Designing a minibinder for a DUF192 protein

How can a small helical protein cover a surface where aromatic and aliphatic side chains lie among charges and exposed backbone groups? Burying the oily parts is favorable, but polar groups that lose their water need new partners. This site on a DUF192 domain-containing protein from Chloroflexota poses that problem for an 89-residue minibinder.

Target sequence: MLRKIEISVNYQPLENPILAIYCDTFFCRLRGFMFRHEISHDEGLLLVQNRDSKADSSIHMLAVFMDLAIVWIDSNFSVVDVVLAKSWHPAYFPSHPARYTLEIHPDRISDFKVGDKVSFNEI

Starting binder: QEESARTALARLADLVAEGEEYAEELDEEPDEEDKELLEAIEKVKKKAGIKTGEEAYDFLLKIAEVGMEEDASDYTPEEIIEKVKEKLQ

Computed backbone of the complex, before any changes:
């Protein structure tokens, strides 16, 4: 029912794994972590679009009651931007077109940097 | 979503203005996990009297402003809507 993936960076598993729900529908992407007040260190959402885009991969934080780390990844599986998104802020956009938006615990932001290669491993 | 590049906030505004009719254009039905979102959207549309996507977008920006200022975890959706309406007067 729920599709889950494990995130690998530069072809290596993370020391502390991130398990993300694969989020490829309109409602899943729009809802995101809305109405949540906390997120686990190993929890995430991978928002999936059909192509690289700045606008399509943008996010909102309305009714998200905690901060999130946001990692934007292009269709070549390269990290193109990383930001800390603040609770309730209306919009964040990647600096370069992205197809994937990874939403994770703020403390995990240091696991990613622009230029990293990311792999999605189904479990 | 065909060719139109719209931001996440604009897509939320469209959903507020048009309701599930917008999602039908995407050939997608909401599931159980979407219930809370849809309930909140209905409240915003009804209580704020929203008719258009532009009205929805502007109202959502004000909702965001209240949320950032008030630590909205202490407020119900209805209370947030009322504070926004006060700011627009």

All structures and outcomes here are computed predictions, and none is measured in a laboratory. Each mutant is made from, and compared with, the best design so far, called the template. Substitutions are always in the binder.

1. What does the loop substitution E29W do? Result: The prediction is essentially unchanged, and the template stays. Glutamate and tryptophan both merely graze target F27, so the large ring apparently finds little to bury itself against.

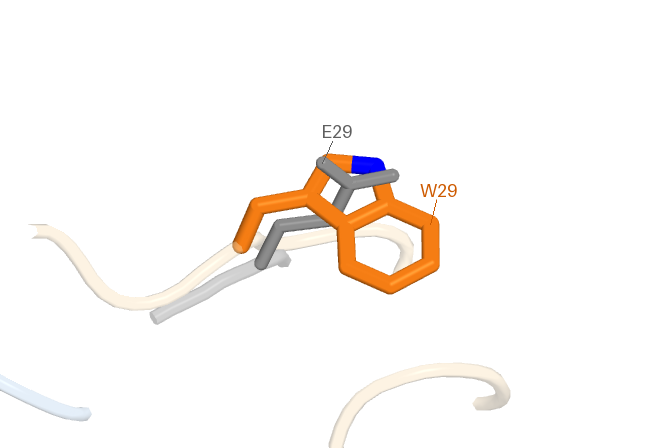
E29W, with no target residue near enough to draw; close-ups show the old side chain in gray, the new in orange and target residues in blue. Dashes in these pictures mark polar contacts in a single prediction; a bond that most other predictions lack is treated as absent in the text.

2. How do E33D, D34F and E36L in helix 3 fare with L60F in helix 4? Result: They give a large predicted loss and are dropped. In the template, binder E33 and D34 form salt bridges with target R31, while binder D34, E36 and L60 lie against target F27, F35 and L62, respectively. The mutant cannot be placed reliably on the target. Disrupted charge pairing is a plausible cause, but no substitution is isolated.

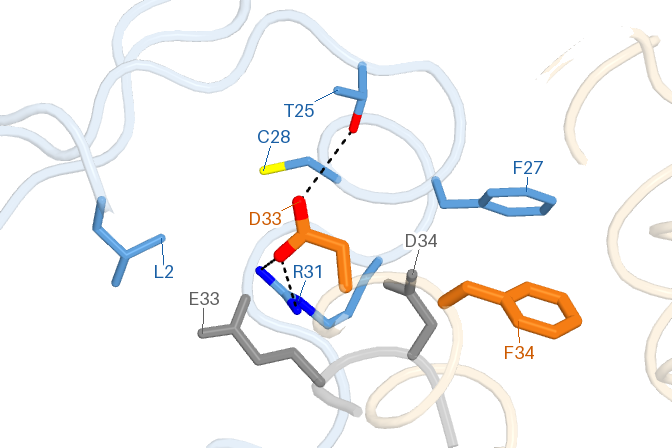
E33D and D34F with target L2, T25, F27, C28 and R31.

3. What follows from combining R6W and E28M in loops with D34Q and L60M in helices? Result: The mutant comes out far behind in the prediction. Binder E28 normally hydrogen-bonds to target T25 and the backbone of F26 and F27, a role methionine cannot fill. D34Q also removes a charge paired with target R31. Binder R6 only brushes target A55 and D56, and binder L60 meets target L62. Lost polar pairing may be responsible, though the mutant's placement is too uncertain to tell.

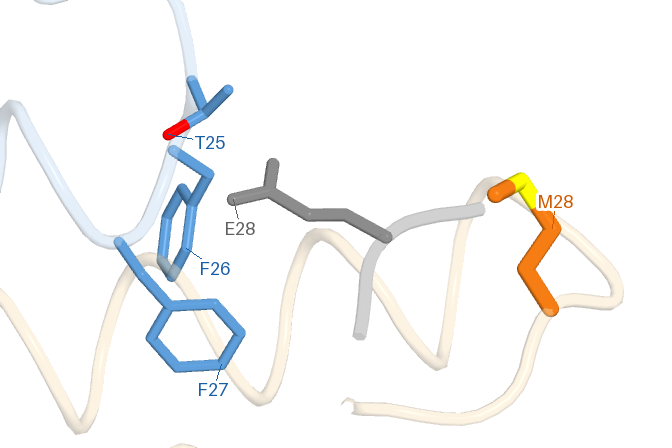
E28M overlaid on the template's pose, with target T25, F26 and F27.

4. What is the effect of P77F in helix 5? Result: It is predicted to boost binding, and this mutant becomes the template. Proline makes no lasting contact, whereas phenylalanine reaches target F35, A63 and W88. Covering this largely aromatic patch with a ring probably explains the gain, which comes despite binder L9 losing touch with target P90.

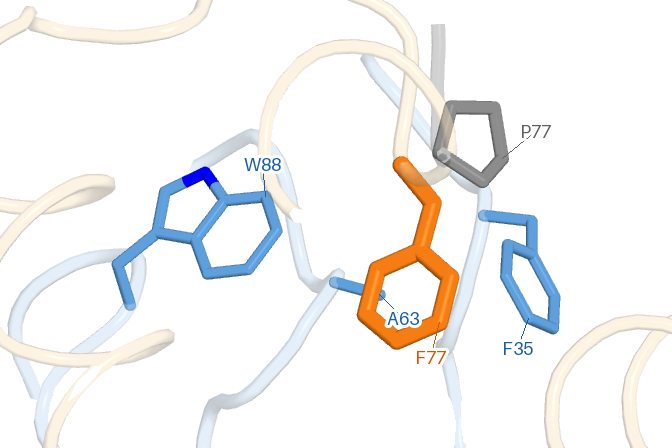
P77F with target F35, A63 and W88.

5. Does exchanging leucine for its isomer, L60I in helix 4, matter? Result: It gives a predicted loss, so leucine stays. Both side chains rest against target L62, and binder L9 even regains target P90, so the contacts do not explain the outcome. Isoleucine branches nearer the backbone and may suit this helix less well.

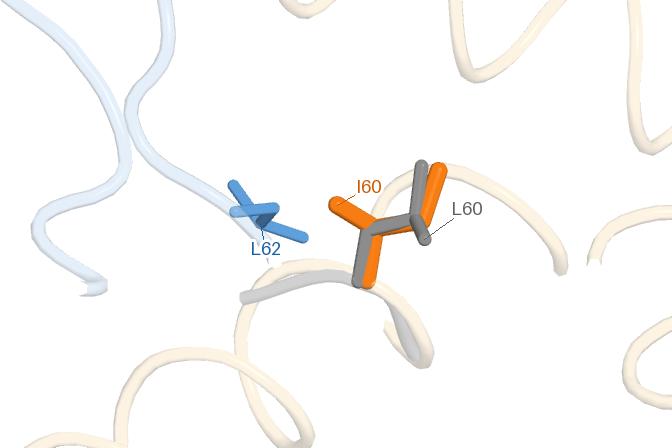
L60I beside target L62.

6. What happens with E33Q, L37R and A40S in helix 3, plus the loop substitution A72V? Result: The set is predicted to diminish binding sharply. In this template, binder E33 only skims target L2 and R31, but binder L37 lies against target R31 and M34. Binder A40 and A72 meet target F35 and W88, respectively. No dependable arrangement emerges for the mutant. An arginine beside target R31 could be repelled, although the other substitutions may contribute.

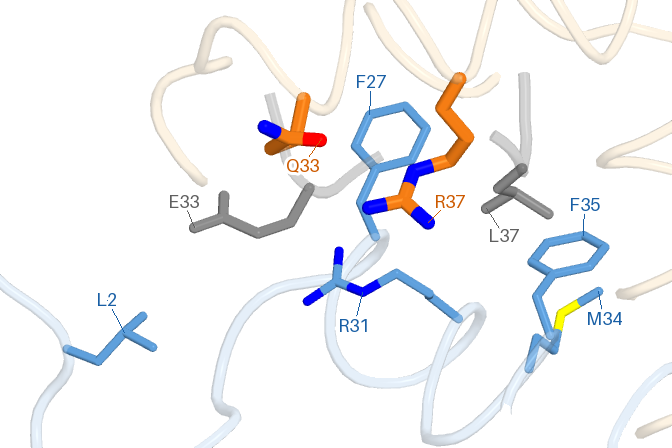
L37R and E33Q overlaid on the template's pose, with target L2, F27, R31, M34 and F35.

7. How does R11K, which keeps a positive charge in helix 1, compare? Result: It comes out about level in the prediction and is not adopted. Lysine still leans on target F26 but lacks arginine's hydrogen bond to the backbone of target D56. Binder L15 also loses contact with target L30. Neither interaction seems essential here.

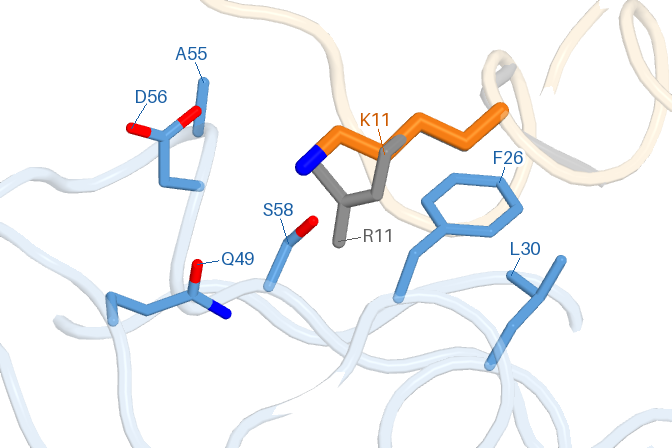
R11K with nearby target residues, including F26, L30 and D56.

8. What if R11K accompanies I63M, G67A and M68I in helix 4? Result: The mutant comes out ahead in the prediction, and all four substitutions enter the template. Binder K11 again keeps target F26 without the hydrogen bond. Binder M63 retains contact with target W88, and binder A67 settles against that ring where glycine hardly reaches it. Binder I68 keeps target H89 but gives up W88 and P90, while target L62 gains binder L12 and loses binder A64. Since R11K alone is neutral, the gain probably involves helix 4. Alanine's added surface and preference for helices could help, but its share is unknown.

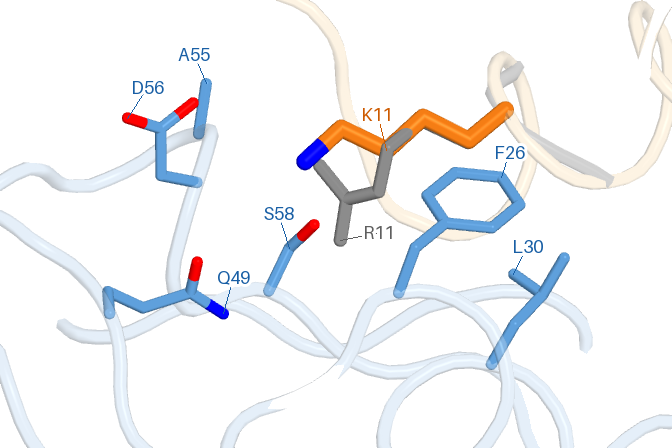
R11K in this combination, with target residues including F26, A55, D56 and S58.

9. How does the binder respond to A5W and L26W in loops, L37I in helix 3 and I80F in helix 5? Result: A large predicted loss follows. Binder A5 scarcely reaches target A55, but the other positions already sit against the target: L26 at target F26, L37 at target R31 and M34, and I80 at target W88. Larger or differently branched side chains may crowd these sites, though no trustworthy structure of the complex is available to show it.

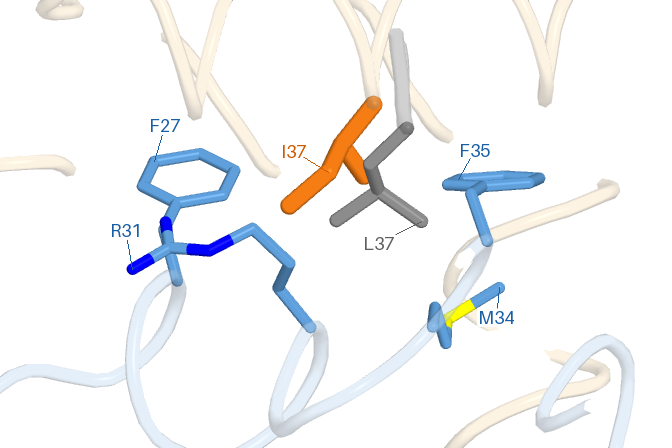
L37I overlaid on the template's pose, with target F27, R31, M34 and F35.

10. What does L12N do in helix 1? Result: This single substitution is predicted to diminish binding greatly. Leucine nestles among target L30, H60 and L62, whereas asparagine hydrogen-bonds to the backbone of target I59. Its neighbors shift too. Binder A8 trades its backbone hydrogen bond to target S58 and its contact with I59 for target F93, binder L9 moves from target L62 to A91, and binder K11 bonds to the backbone of target D56. The new polar bonds apparently cannot replace a hydrophobic anchor.

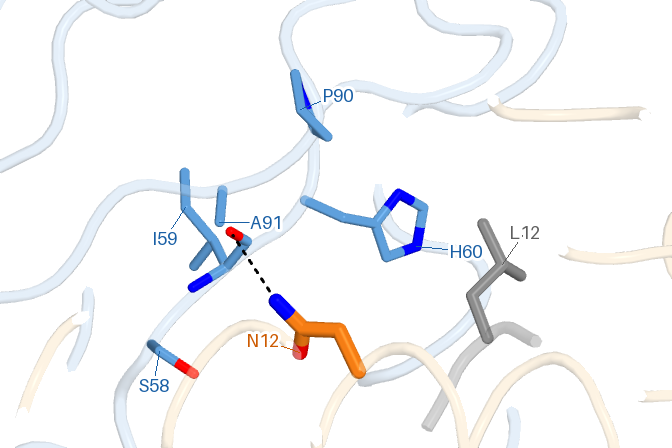
L12N with the template overlaid on the new pose, showing target S58, I59, H60, P90 and A91.

11. Where does a mutant with L26I in a loop, G53A and I68M in helix 4, and F77I in helix 5 land? Result: It roughly ties in the prediction, so the template stands. Binder I26 touches target F27 as well as F26, and binder M68 recovers target W88 and P90. Binder I77 keeps target F35 and W88 but loses target A63, while binder A72 leaves target W88. Binder position 53 makes no stable contact either way. Small effects may cancel, but a ring at binder position 77 seems dispensable in this combination.

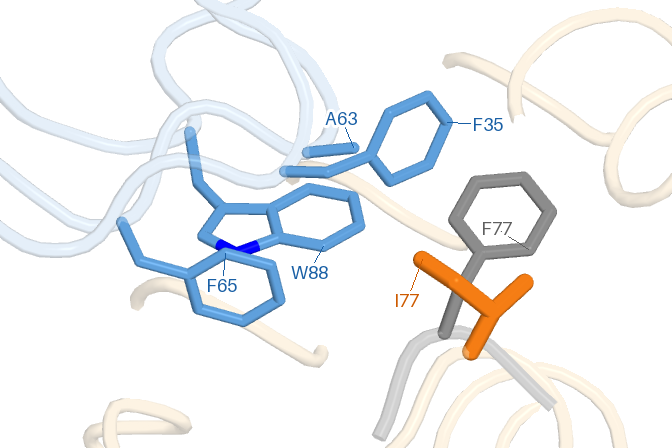
F77I with target F35, A63, F65 and W88.

12. What comes of A64W in helix 4? Result: It falls far behind in the prediction. Alanine sits against target P90, and tryptophan keeps that contact while adding target H89, so the contacts alone do not account for the loss. The bulky ring may strain the close approach of this helix to the target loop.

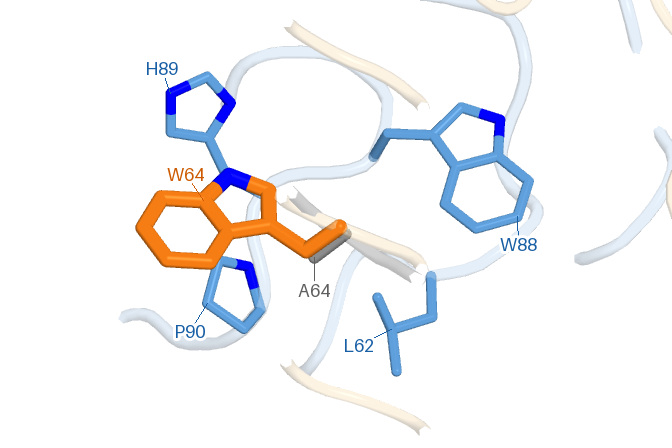
A64W with target L62, W88, H89 and P90.

13. How do E54D, M63I and A67K in helix 4 perform with F77P in helix 5? Result: The predicted loss is large, and the mutant has no well-defined position on the target. Binder E54 has no regular target partner, but binder M63, A67 and F77 all touch target W88, with F77 also covering target F35 and A63. Reversing the gain from P77F probably contributes, and a long, charged lysine may fit poorly, but the effects cannot be separated.

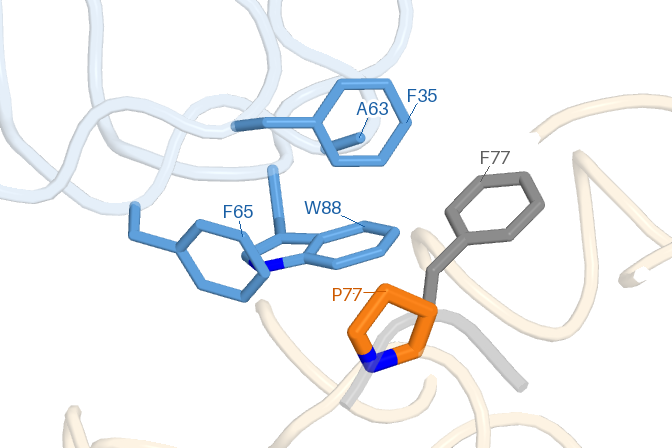
F77P with target F35, A63, F65 and W88.

14. What does the charge reversal E33K in helix 3 do? Result: Predicted binding hardly changes, and glutamate is retained. The salt bridge to target R31 disappears, leaving lysine only glancing past target L2 and R31. This bridge may be worth little because it is exposed to water, or because binder D34 also pairs with that arginine.

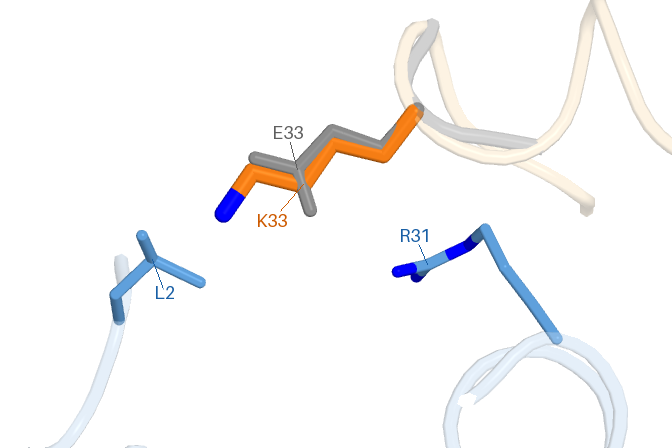
E33K with target L2 and R31.

15. Does E25L in helix 2 change the picture? Result: There is no appreciable predicted gain or loss, and the template remains. Neither side chain makes sustained contact with the target, so the added hydrophobic surface presumably goes unused.

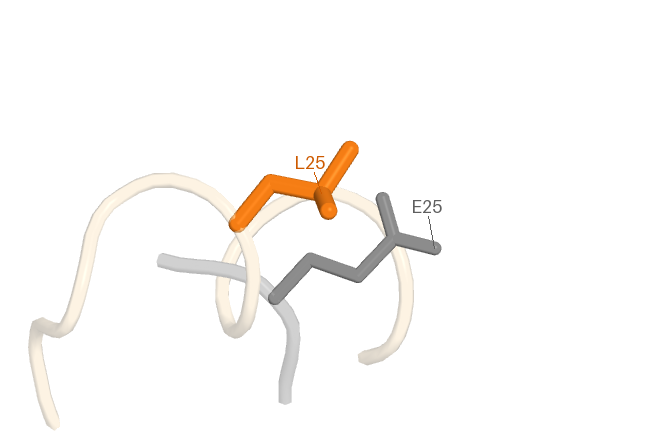
E25L, with no target residue close enough to be shown.

16. What is the combined effect of the helical substitutions K11R, E36Y, L61T and I80N? Result: The mutant comes out far behind in the prediction and is set aside. Binder R11 restores the bond to the backbone of target D56, and binder Y36 and N80 still meet target F35 and W88, respectively. Binder D31 and E33 gain contacts with target R31, as does binder L37 with target F35. However, L61T gives up target P90, and binder L12 loses target L62. Poorer hydrophobic packing may outweigh the additions, though no single substitution can be blamed.

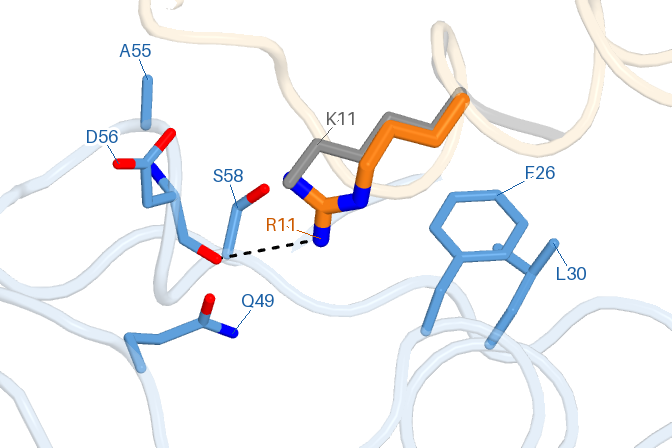
K11R with nearby target residues, including F26, L30 and D56.

The best design overall is mutant 8, which carries R11K, I63M, G67A, M68I and P77F and comes out ahead of the starting binder in the prediction.

Final binder: QEESARTALAKLADLVAEGEEYAEELDEEPDEEDKELLEAIEKVKKKAGIKTGEEAYDFLLKMAEVAIEEDASDYTFEEIIEKVKEKLQ

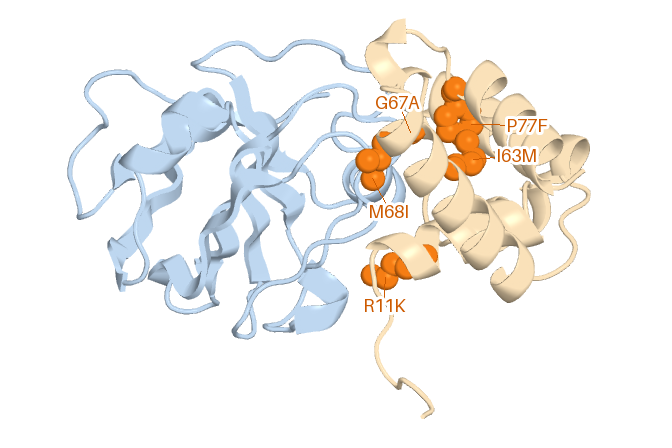
The whole final complex, with the target in pale blue, the binder in pale orange and side chains that differ from the start as orange spheres.

What does this target want from a binder? The predictions favor well-fitted hydrophobic side chains. The clearest cases are leucine at binder position 12, among target L30, H60 and L62, and phenylalanine at binder position 77, against target F35, A63 and W88, where isoleucine may also serve. Leucine is preferred to isoleucine at binder position 60, and alanine to tryptophan at 64. Binder M63, A67 and I68, facing target W88 and H89, are supported only as a group.

The favored design also keeps acidic side chains at binder E28, by target T25 and the adjoining backbone, and at binder D34, by target R31, along with aliphatic ones at binder L37, L61 and I80. These are changed only in combinations, so their individual importance is inferred. Binder positions 11, 25, 29 and 33 tolerate the single substitutions tried. The predictions argue against making the anchor at binder position 12 polar or putting a bulky ring at 64, and they offer no reward for hydrophobic groups that scarcely reach the target.